Minibinder variants against bacterial phosphoenolpyruvate carboxykinase (ATP)

This site on bacterial phosphoenolpyruvate carboxykinase (ATP) mixes aromatic and aliphatic side chains with exposed backbone and several positive charges. A binder has to cover the greasy surface while compensating any polar groups that it cuts off from water. The structures and outcomes below are computed, so they are presumably reasonable guesses rather than measurements.

Target sequence: MFLTADAFGVLPPVSRLTAEQAMFHFVSGYTSKLAGTERGITEPQATFSTCFGAPFMLLHPQKYAEMLKERIQKHSSVVYLLNTGWTGGPYGIGSRLKISYTRRMVKAILNSEFDKIKFETEPFFGLSIPTNLGDLPKEIFNPVNTWKDKDSYRKYAENLKNKFDDNIKKMNVKF

Starting binder sequence: QNFSFFQYLALRFAHNFLEALEIMAEENGGEDEEDLKELYEDLFIWLERREGVSKKDARKFLKEEKKISEKEEKELRNQ

Here is the predicted structure of the unmutated complex.
Amino acid sequence: MFLTADAFGVLPPVSRLTAEQAMFHFVSGYTSKLAGTERGITEPQATFSTCFGAPFMLLHPQKYAEMLKERIQKHSSVVYLLNTGWTGGPYGIGSRLKISYTRRMVKAILNSEFDKIKFETEPFFGLSIPTNLGDLPKEIFNPVNTWKDKDSYRKYAENLKNKFDDNIKKMNVKF
Amino acid sequence: QNFSFFQYLALRFAHNFLEALEIMAEENGGEDEEDLKELYEDLFIWLERREGVSKKDARKFLKEEKKISEKEEKELRNQ
């Protein structure tokens, strides 16, 4: 289970990753944080911390990604990416995803509820997302359905995807 | 402490995730405090069940990380 916070509001709140996607997101170490001060809030910034800043990174990121892939394959593990932060727009426009929704998704992972739920692939990141979960509003699972301005969503999503691609090229990692 | 690579990774994920949620809950005036407490417990269950990190060791790790973060913030304020 990977955990991130996306202040741009473009990543799904929960997605099920292939082994290759798990390697990609692990190596990227994507998160975004608000640079906040007592006097004001600056715009959110994408942050890429290779292997999520794991201590004792003595080996090339490729080696750690291979260790993750081997564990997933050996145990036939299912990897989820959980994302908290914003919905309906980026910071300053959208609203915070309710923590109770995130809690419901964590409980679903712990109880293997997603094994019985239909998934679909969203077109912007290629992520596999659930179509429903219990009584949660169905639109929250695909972020584009929460934004009023769909063209603005596409622009933000494309910009983030380009940042992912640029970061991965610098790491010289193969999937 | 002698965590494996994957145990350290899971603990770092939990710390970063909970830190982000605490910031969001603080902005909401504490309205989300019960949900945040339940998330703490669910993540401890996940850490123990999936990575073999005891709840005691997970609490110790997260407490130390929070203490380091608070110390760094305090030092910045005193400049």

The binder has 79 residues and meets the target mainly through its first two helices. Each round mutates the running best and is compared with it, and mutations carry forward only when the variant ranks higher.

Round 1. With Met24→Gln installed in helix 1, the design is predicted to be a superior binder. Methionine lies against target Gly85 and Arg96, with a backbone hydrogen bond to the latter. Glutamine rests against target Arg96 and Ile99 and hydrogen-bonds to the backbone of target Leu97. Its amide probably suits this loop's exposed backbone better than a thioether does. Gln24 is kept.

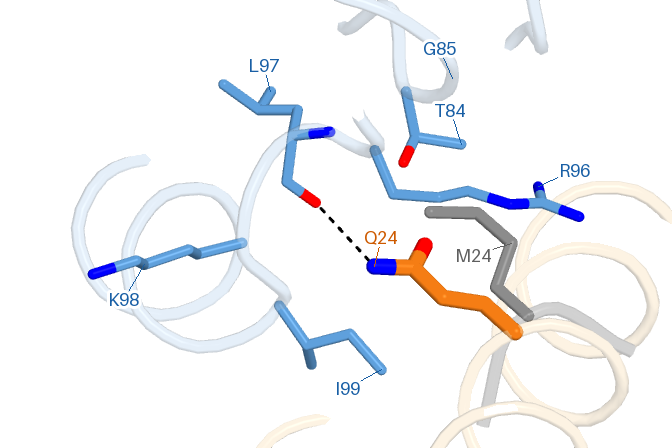
Met24→Gln near target Gly85, Arg96, Leu97 and Ile99, with the old side chain gray, the new one orange and target residues blue. Only one of the repeated predictions is pictured each time, with dashes for its possible hydrogen bonds; the discussion ignores those that don't recur across predictions.

Round 2. Binding-wise, the Asp32→Ile variant is predicted to be severely impaired. Either residue touches target Ile99 from the loop between helices 1 and 2, but distant contacts with target Met67, Leu82 and Leu110 disappear, and binder Arg77 approaches the like charge of target Arg39. Aspartate often suits turns, so a branched hydrophobe may distort the loop and shift the helices. Asp32 stays.

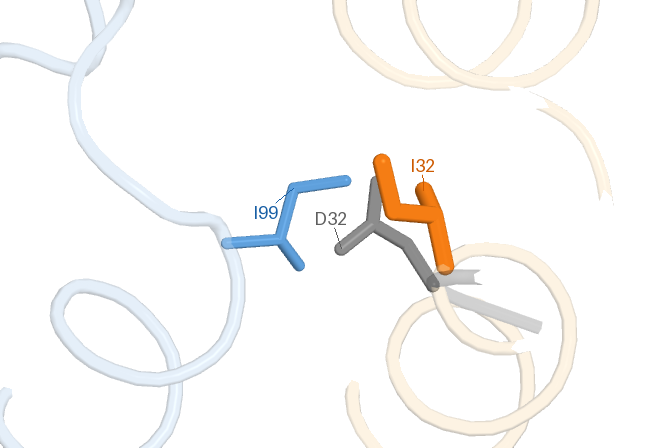
Asp32→Ile beside target Ile99.

Round 3. Against the running best, Leu9→Ile likely ties on predicted binding. In helix 1, leucine reaches target Phe26 and Phe52, whereas isoleucine reaches only Phe26. The extra hydrophobic contact seems to be worth little, and the mutation is dropped.

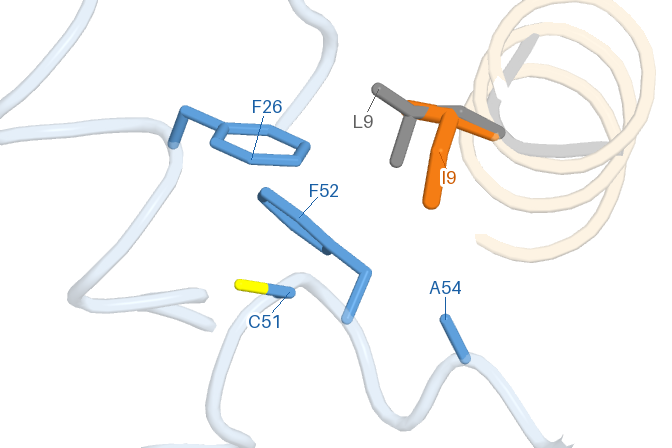
Leu9→Ile with target Phe26, Cys51, Phe52 and Ala54.

Round 4. With Phe13→Gln in helix 1, the design is expected to bind better. Both side chains lie against target Phe2, Leu3 and Phe52, so the contacts alone do not explain the gain. A slim, polar side chain may fit beside the target's strand more comfortably than a ring. Gln13 carries forward.

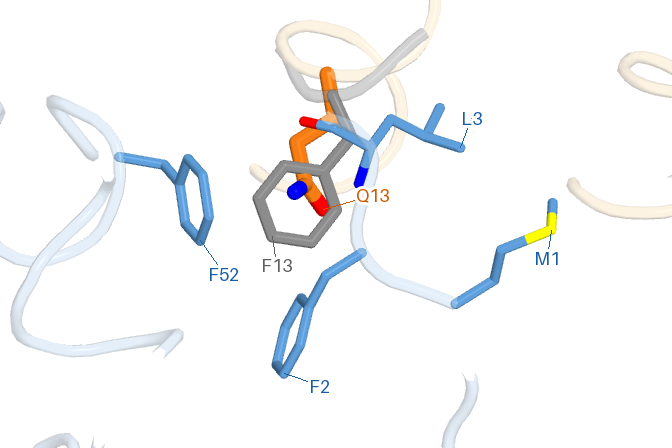
Phe13→Gln with target Phe2, Leu3 and Phe52.

Round 5. Computed binding for the Ile45→Thr variant is essentially unchanged. Isoleucine in helix 2 leans on target Leu110, which the smaller threonine only grazes. That contact appears to contribute little, and Ile45 remains.

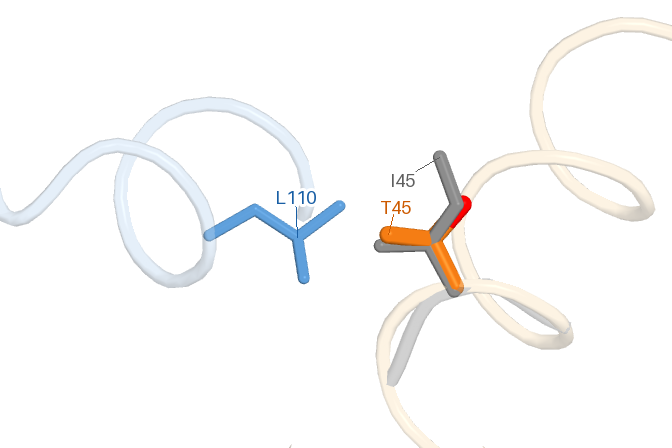
Ile45→Thr beside target Leu110.

Round 6. Against the running best, the combination of Phe5→Leu, Leu9→Ile and Gln24→Tyr likely loses on predicted binding. All lie in helix 1. Position 5 keeps target Tyr64 but trades target Phe26 and Ala54 for Phe56 and Met67, while position 9 keeps its partners. Tyr24 still touches target Arg96 but lacks glutamine's hydrogen bonds to that residue and to the target Leu97 backbone. Their loss is a plausible cause, though it is not isolated. None of the mutations is kept.

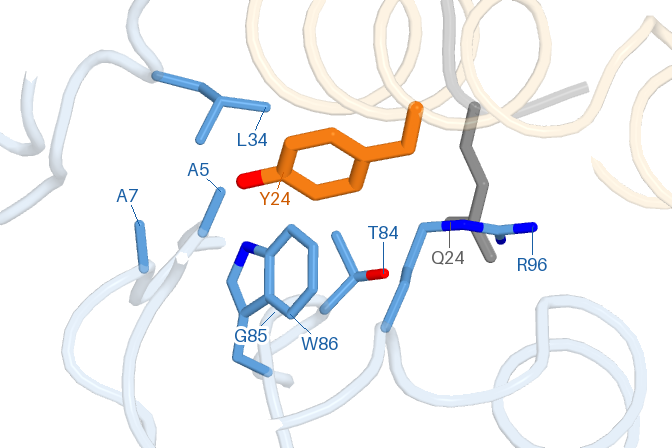
Gln24→Tyr with target Thr84, Gly85, Trp86 and Arg96.

Round 7. With Tyr8→Arg installed, the design is modelled as an equivalent binder. Both residues reach from helix 1 to target Pro55, suggesting that arginine's aliphatic stem can stand in for the ring. Tyr8 stays.

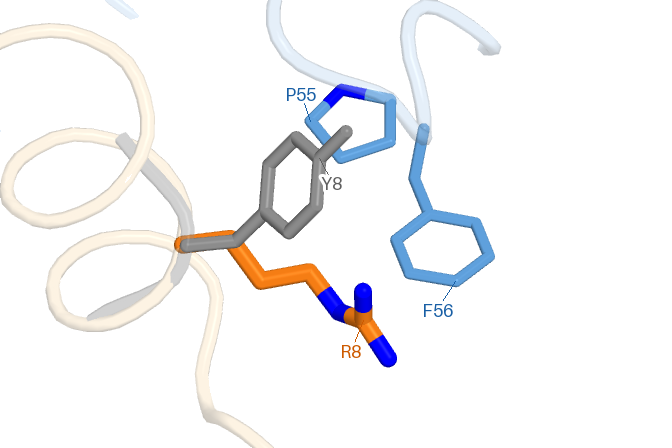
Tyr8→Arg near target Pro55 and Phe56.

Round 8. Binding-wise, the Ala20→Leu variant is predicted to be unchanged. Alanine in helix 1 only brushes target Ala5 and Arg96. Leucine reaches target Leu34, and binder Leu76 picks up target Arg39, but the added packing brings no evident benefit. Ala20 remains.

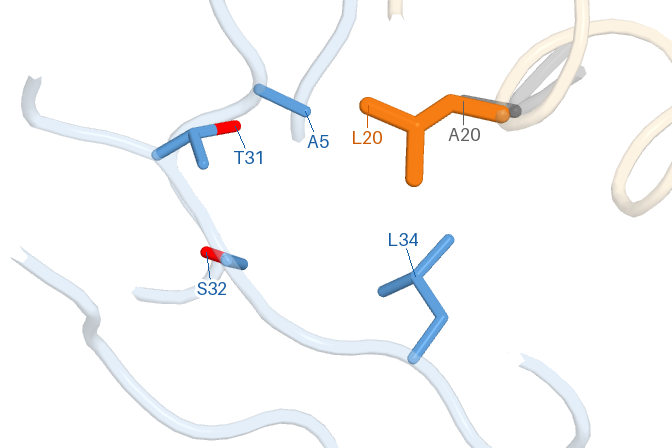
Ala20→Leu with target Ala5, Thr31, Ser32 and Leu34.

Round 9. Against the running best, Leu9→Ser likely wins on predicted binding. Serine keeps leucine's contact with target Phe26, gives up target Phe52 and hydrogen-bonds to the backbone of target Cys51. A turn along helix 1, binder Gln13 gains a hydrogen bond to the target Leu3 backbone, while binder Arg50 loses its backbone bond to target Arg71. Satisfying the target's backbone plausibly outweighs the lost bulk. Ser9 is kept.

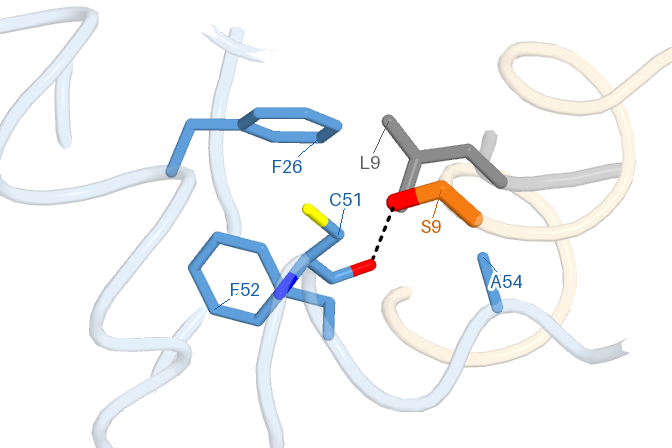
Leu9→Ser with target Phe26, Cys51 and Phe52.

Round 10. With Ala25→Val in helix 1, the design is expected to bind about equally well. Neither side chain does more than skim target Ile99, so the position seems too peripheral for a little extra bulk to matter. Ala25 stays.

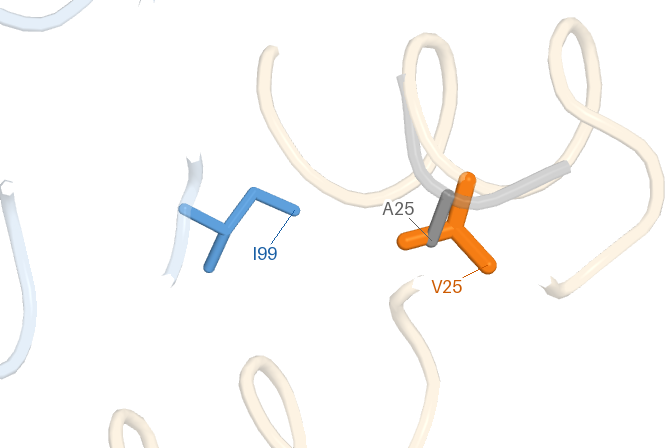
Ala25→Val beside target Ile99.

Round 11. Predicted binding for the variant with Tyr8→Ile, Gln13→Ala and Asp32→Leu is greatly impaired. Positions 8 and 32 still touch target Pro55 and Ile99, respectively. Ala13 retains target Phe52 but loses target Phe2 and Leu3, including the backbone hydrogen bond, and binder Gln24 loses its bond to target Arg96. Both the shortened side chain at 13 and a hydrophobe at 32, as in round 2, could contribute. The set is discarded.

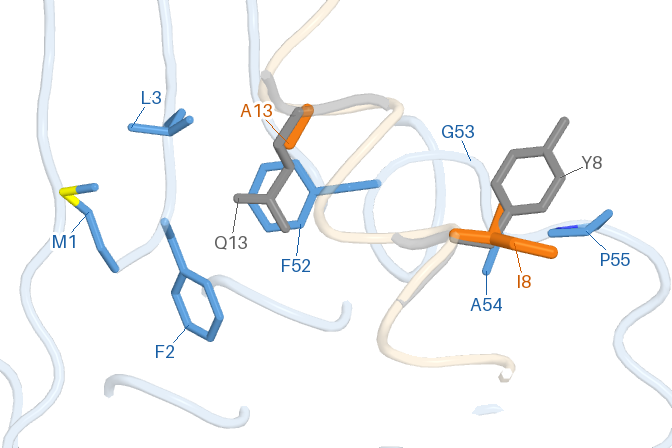
Gln13→Ala and Tyr8→Ile with target Phe2, Leu3, Phe52 and Pro55.

Round 12. Against the running best, Gln13→Ile likely loses on computed binding. Isoleucine preserves contact with target Leu3 and Phe52, but it misses target Phe2 and its side chain cannot hydrogen-bond to the strand. Since phenylalanine also ranks below glutamine, the position appears to prefer a long polar group to hydrophobic bulk. Gln13 stays.

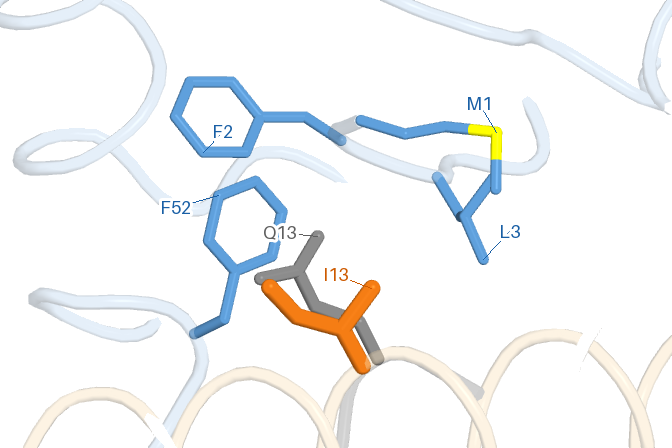
Gln13→Ile with target Phe2, Leu3 and Phe52.

Round 13. With Glu19→Arg installed in helix 1, the design is predicted to be an equivalent binder. Glutamate touches target Thr37, while arginine finds no lasting partner, so that contact looks dispensable. Elsewhere, binder Phe5 and Tyr8 shift toward target Gly53 and away from target Phe26, Ala54 and Pro55. The running best stands.

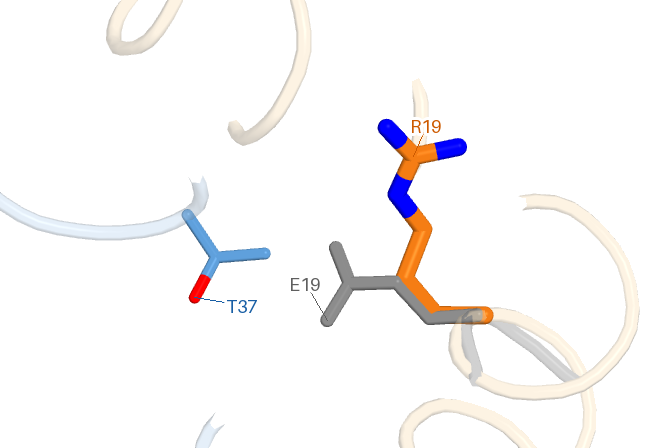
Glu19→Arg near target Thr37.

Round 14. Binding-wise, the Trp46→Leu variant is modelled as unchanged. Tryptophan in helix 2 covers target Met1 and Leu3, whereas leucine covers target Met1, Ile109 and Leu110. One hydrophobic arrangement apparently substitutes for another. Trp46 remains.

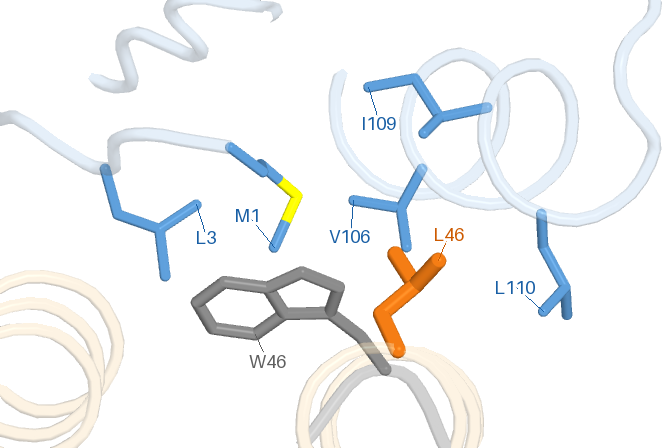
Trp46→Leu with target Met1, Leu3, Ile109 and Leu110.

Round 15. Against the running best, Phe6→Leu likely ties on predicted binding. Near the start of helix 1, leucine holds on to target Phe26 and Arg71 but loses the ring's contacts with target Met67 and Leu68. A smaller hydrophobe seems sufficient, but it offers no advantage, so Phe6 stays.

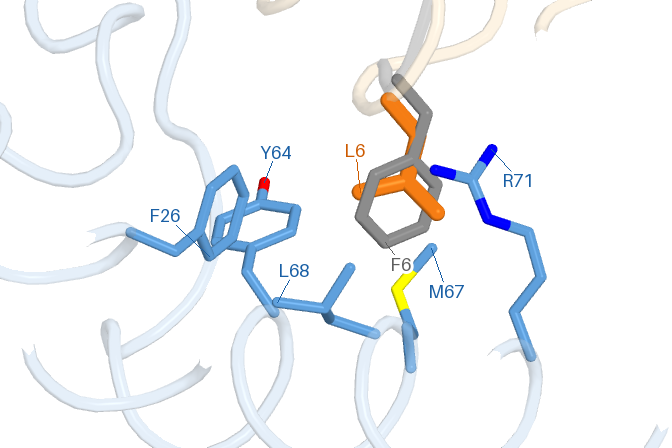
Phe6→Leu with target Phe26, Met67, Leu68 and Arg71.

Round 16. With Phe5→Leu, Ala20→Pro and Leu39→Ile installed, the design is expected to be an equivalent binder. Leu5 keeps target Phe26 and Tyr64 but loses target Cys51 and Ala54. Pro20 gives up contact with target Leu34 and a backbone hydrogen bond to target Arg96. In helix 2, Ile39 keeps target Thr102 and Arg103 but not Val106. The contacts do not explain why these losses, or a proline within a helix, are tolerated. The set is not adopted.

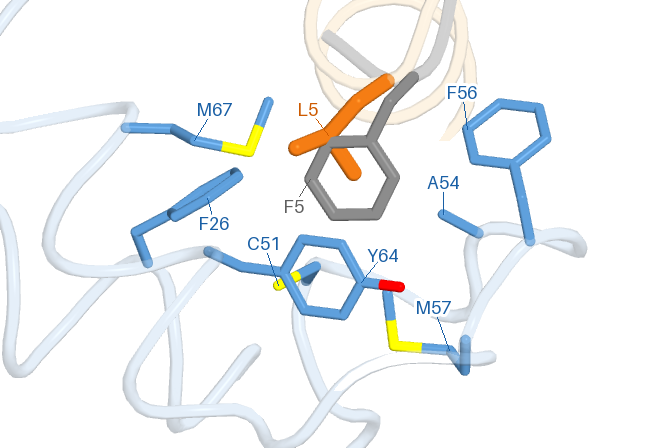
Phe5→Leu with target Phe26, Cys51, Ala54 and Tyr64.

Round 17. Predicted binding for the variant with Glu19→Arg, Leu39→Ile and Phe44→Val is improved. Position 19 lets go of target Thr37, and position 39 loses target Val106 while keeping target Thr102 and Arg103. Position 44, in helix 2, has no persistent target contact before or after. Binder Phe5 and Tyr8 move toward target Gly53, but they also do so in the ties of rounds 13 to 15. The contacts therefore leave the gain unexplained, and no single mutation can take credit. All three carry forward.

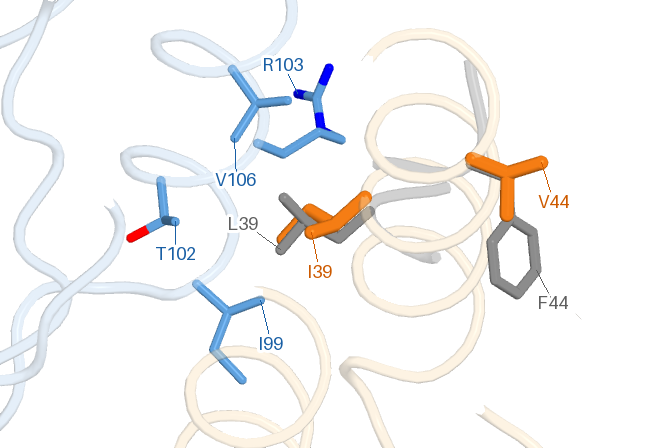
Leu39→Ile and Phe44→Val with target Thr102, Arg103 and Val106.

Round 18. Against the running best, Glu73→Met likely ties on computed binding. Both side chains reach from helix 3 to target Thr37, which suggests that this contact is indifferent to charge. Binder Ile23 loses touch with target Leu34 at no apparent cost. Glu73 stays.

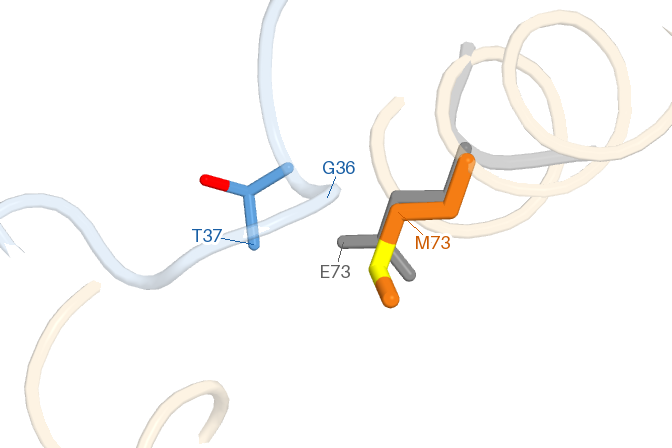
Glu73→Met near target Gly36 and Thr37.

The overall best is the round 17 design, which carries Leu9→Ser, Phe13→Gln, Glu19→Arg, Met24→Gln, Leu39→Ile and Phe44→Val. It is predicted to bind far better than the starting design, and its interface is modelled with confidence.

Final binder sequence: QNFSFFQYSALRQAHNFLRALEIQAEENGGEDEEDLKEIYEDLVIWLERREGVSKKDARKFLKEEKKISEKEEKELRNQ

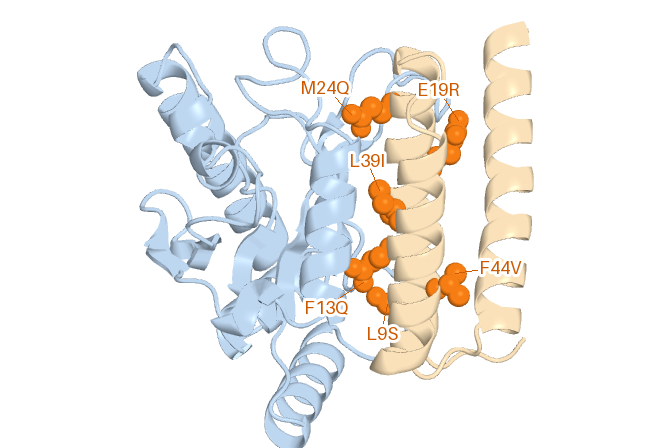
The whole final complex, with the target pale blue, the binder pale orange and side chains that differ from the start as orange spheres.

The predictions favor a first helix that places hydrogen-bonding side chains wherever the target offers backbone. Small, polar Ser9 meets target Cys51, and the longer amides of Gln13 and Gln24 reach target Leu3 and Leu97. Hydrophobic residues accompany them: binder Phe5 and Phe6 cover the patch around target Tyr64 and Phe26, and binder Phe17 and Leu21 sit by target Thr84 and Thr102. Leucine appears to serve as well as an aromatic residue at binder positions 6 and 46.

Along helix 2, binder Asp35 and Glu38 pair with target Arg103, binder Asp42 with target Lys107, and binder Glu51 with target Arg71. These acids, like Phe17 and Leu21, are never varied, so their value is inferred from the structure alone.

The predictions disfavor a hydrophobe in place of binder Asp32 or Gln13 and, less certainly, an aromatic residue in place of Gln24. Added hydrophobic bulk at binder positions 20, 25 and 73 earns nothing. What they favor most clearly is polar side chains that reach the target's backbone from within an otherwise hydrophobic face.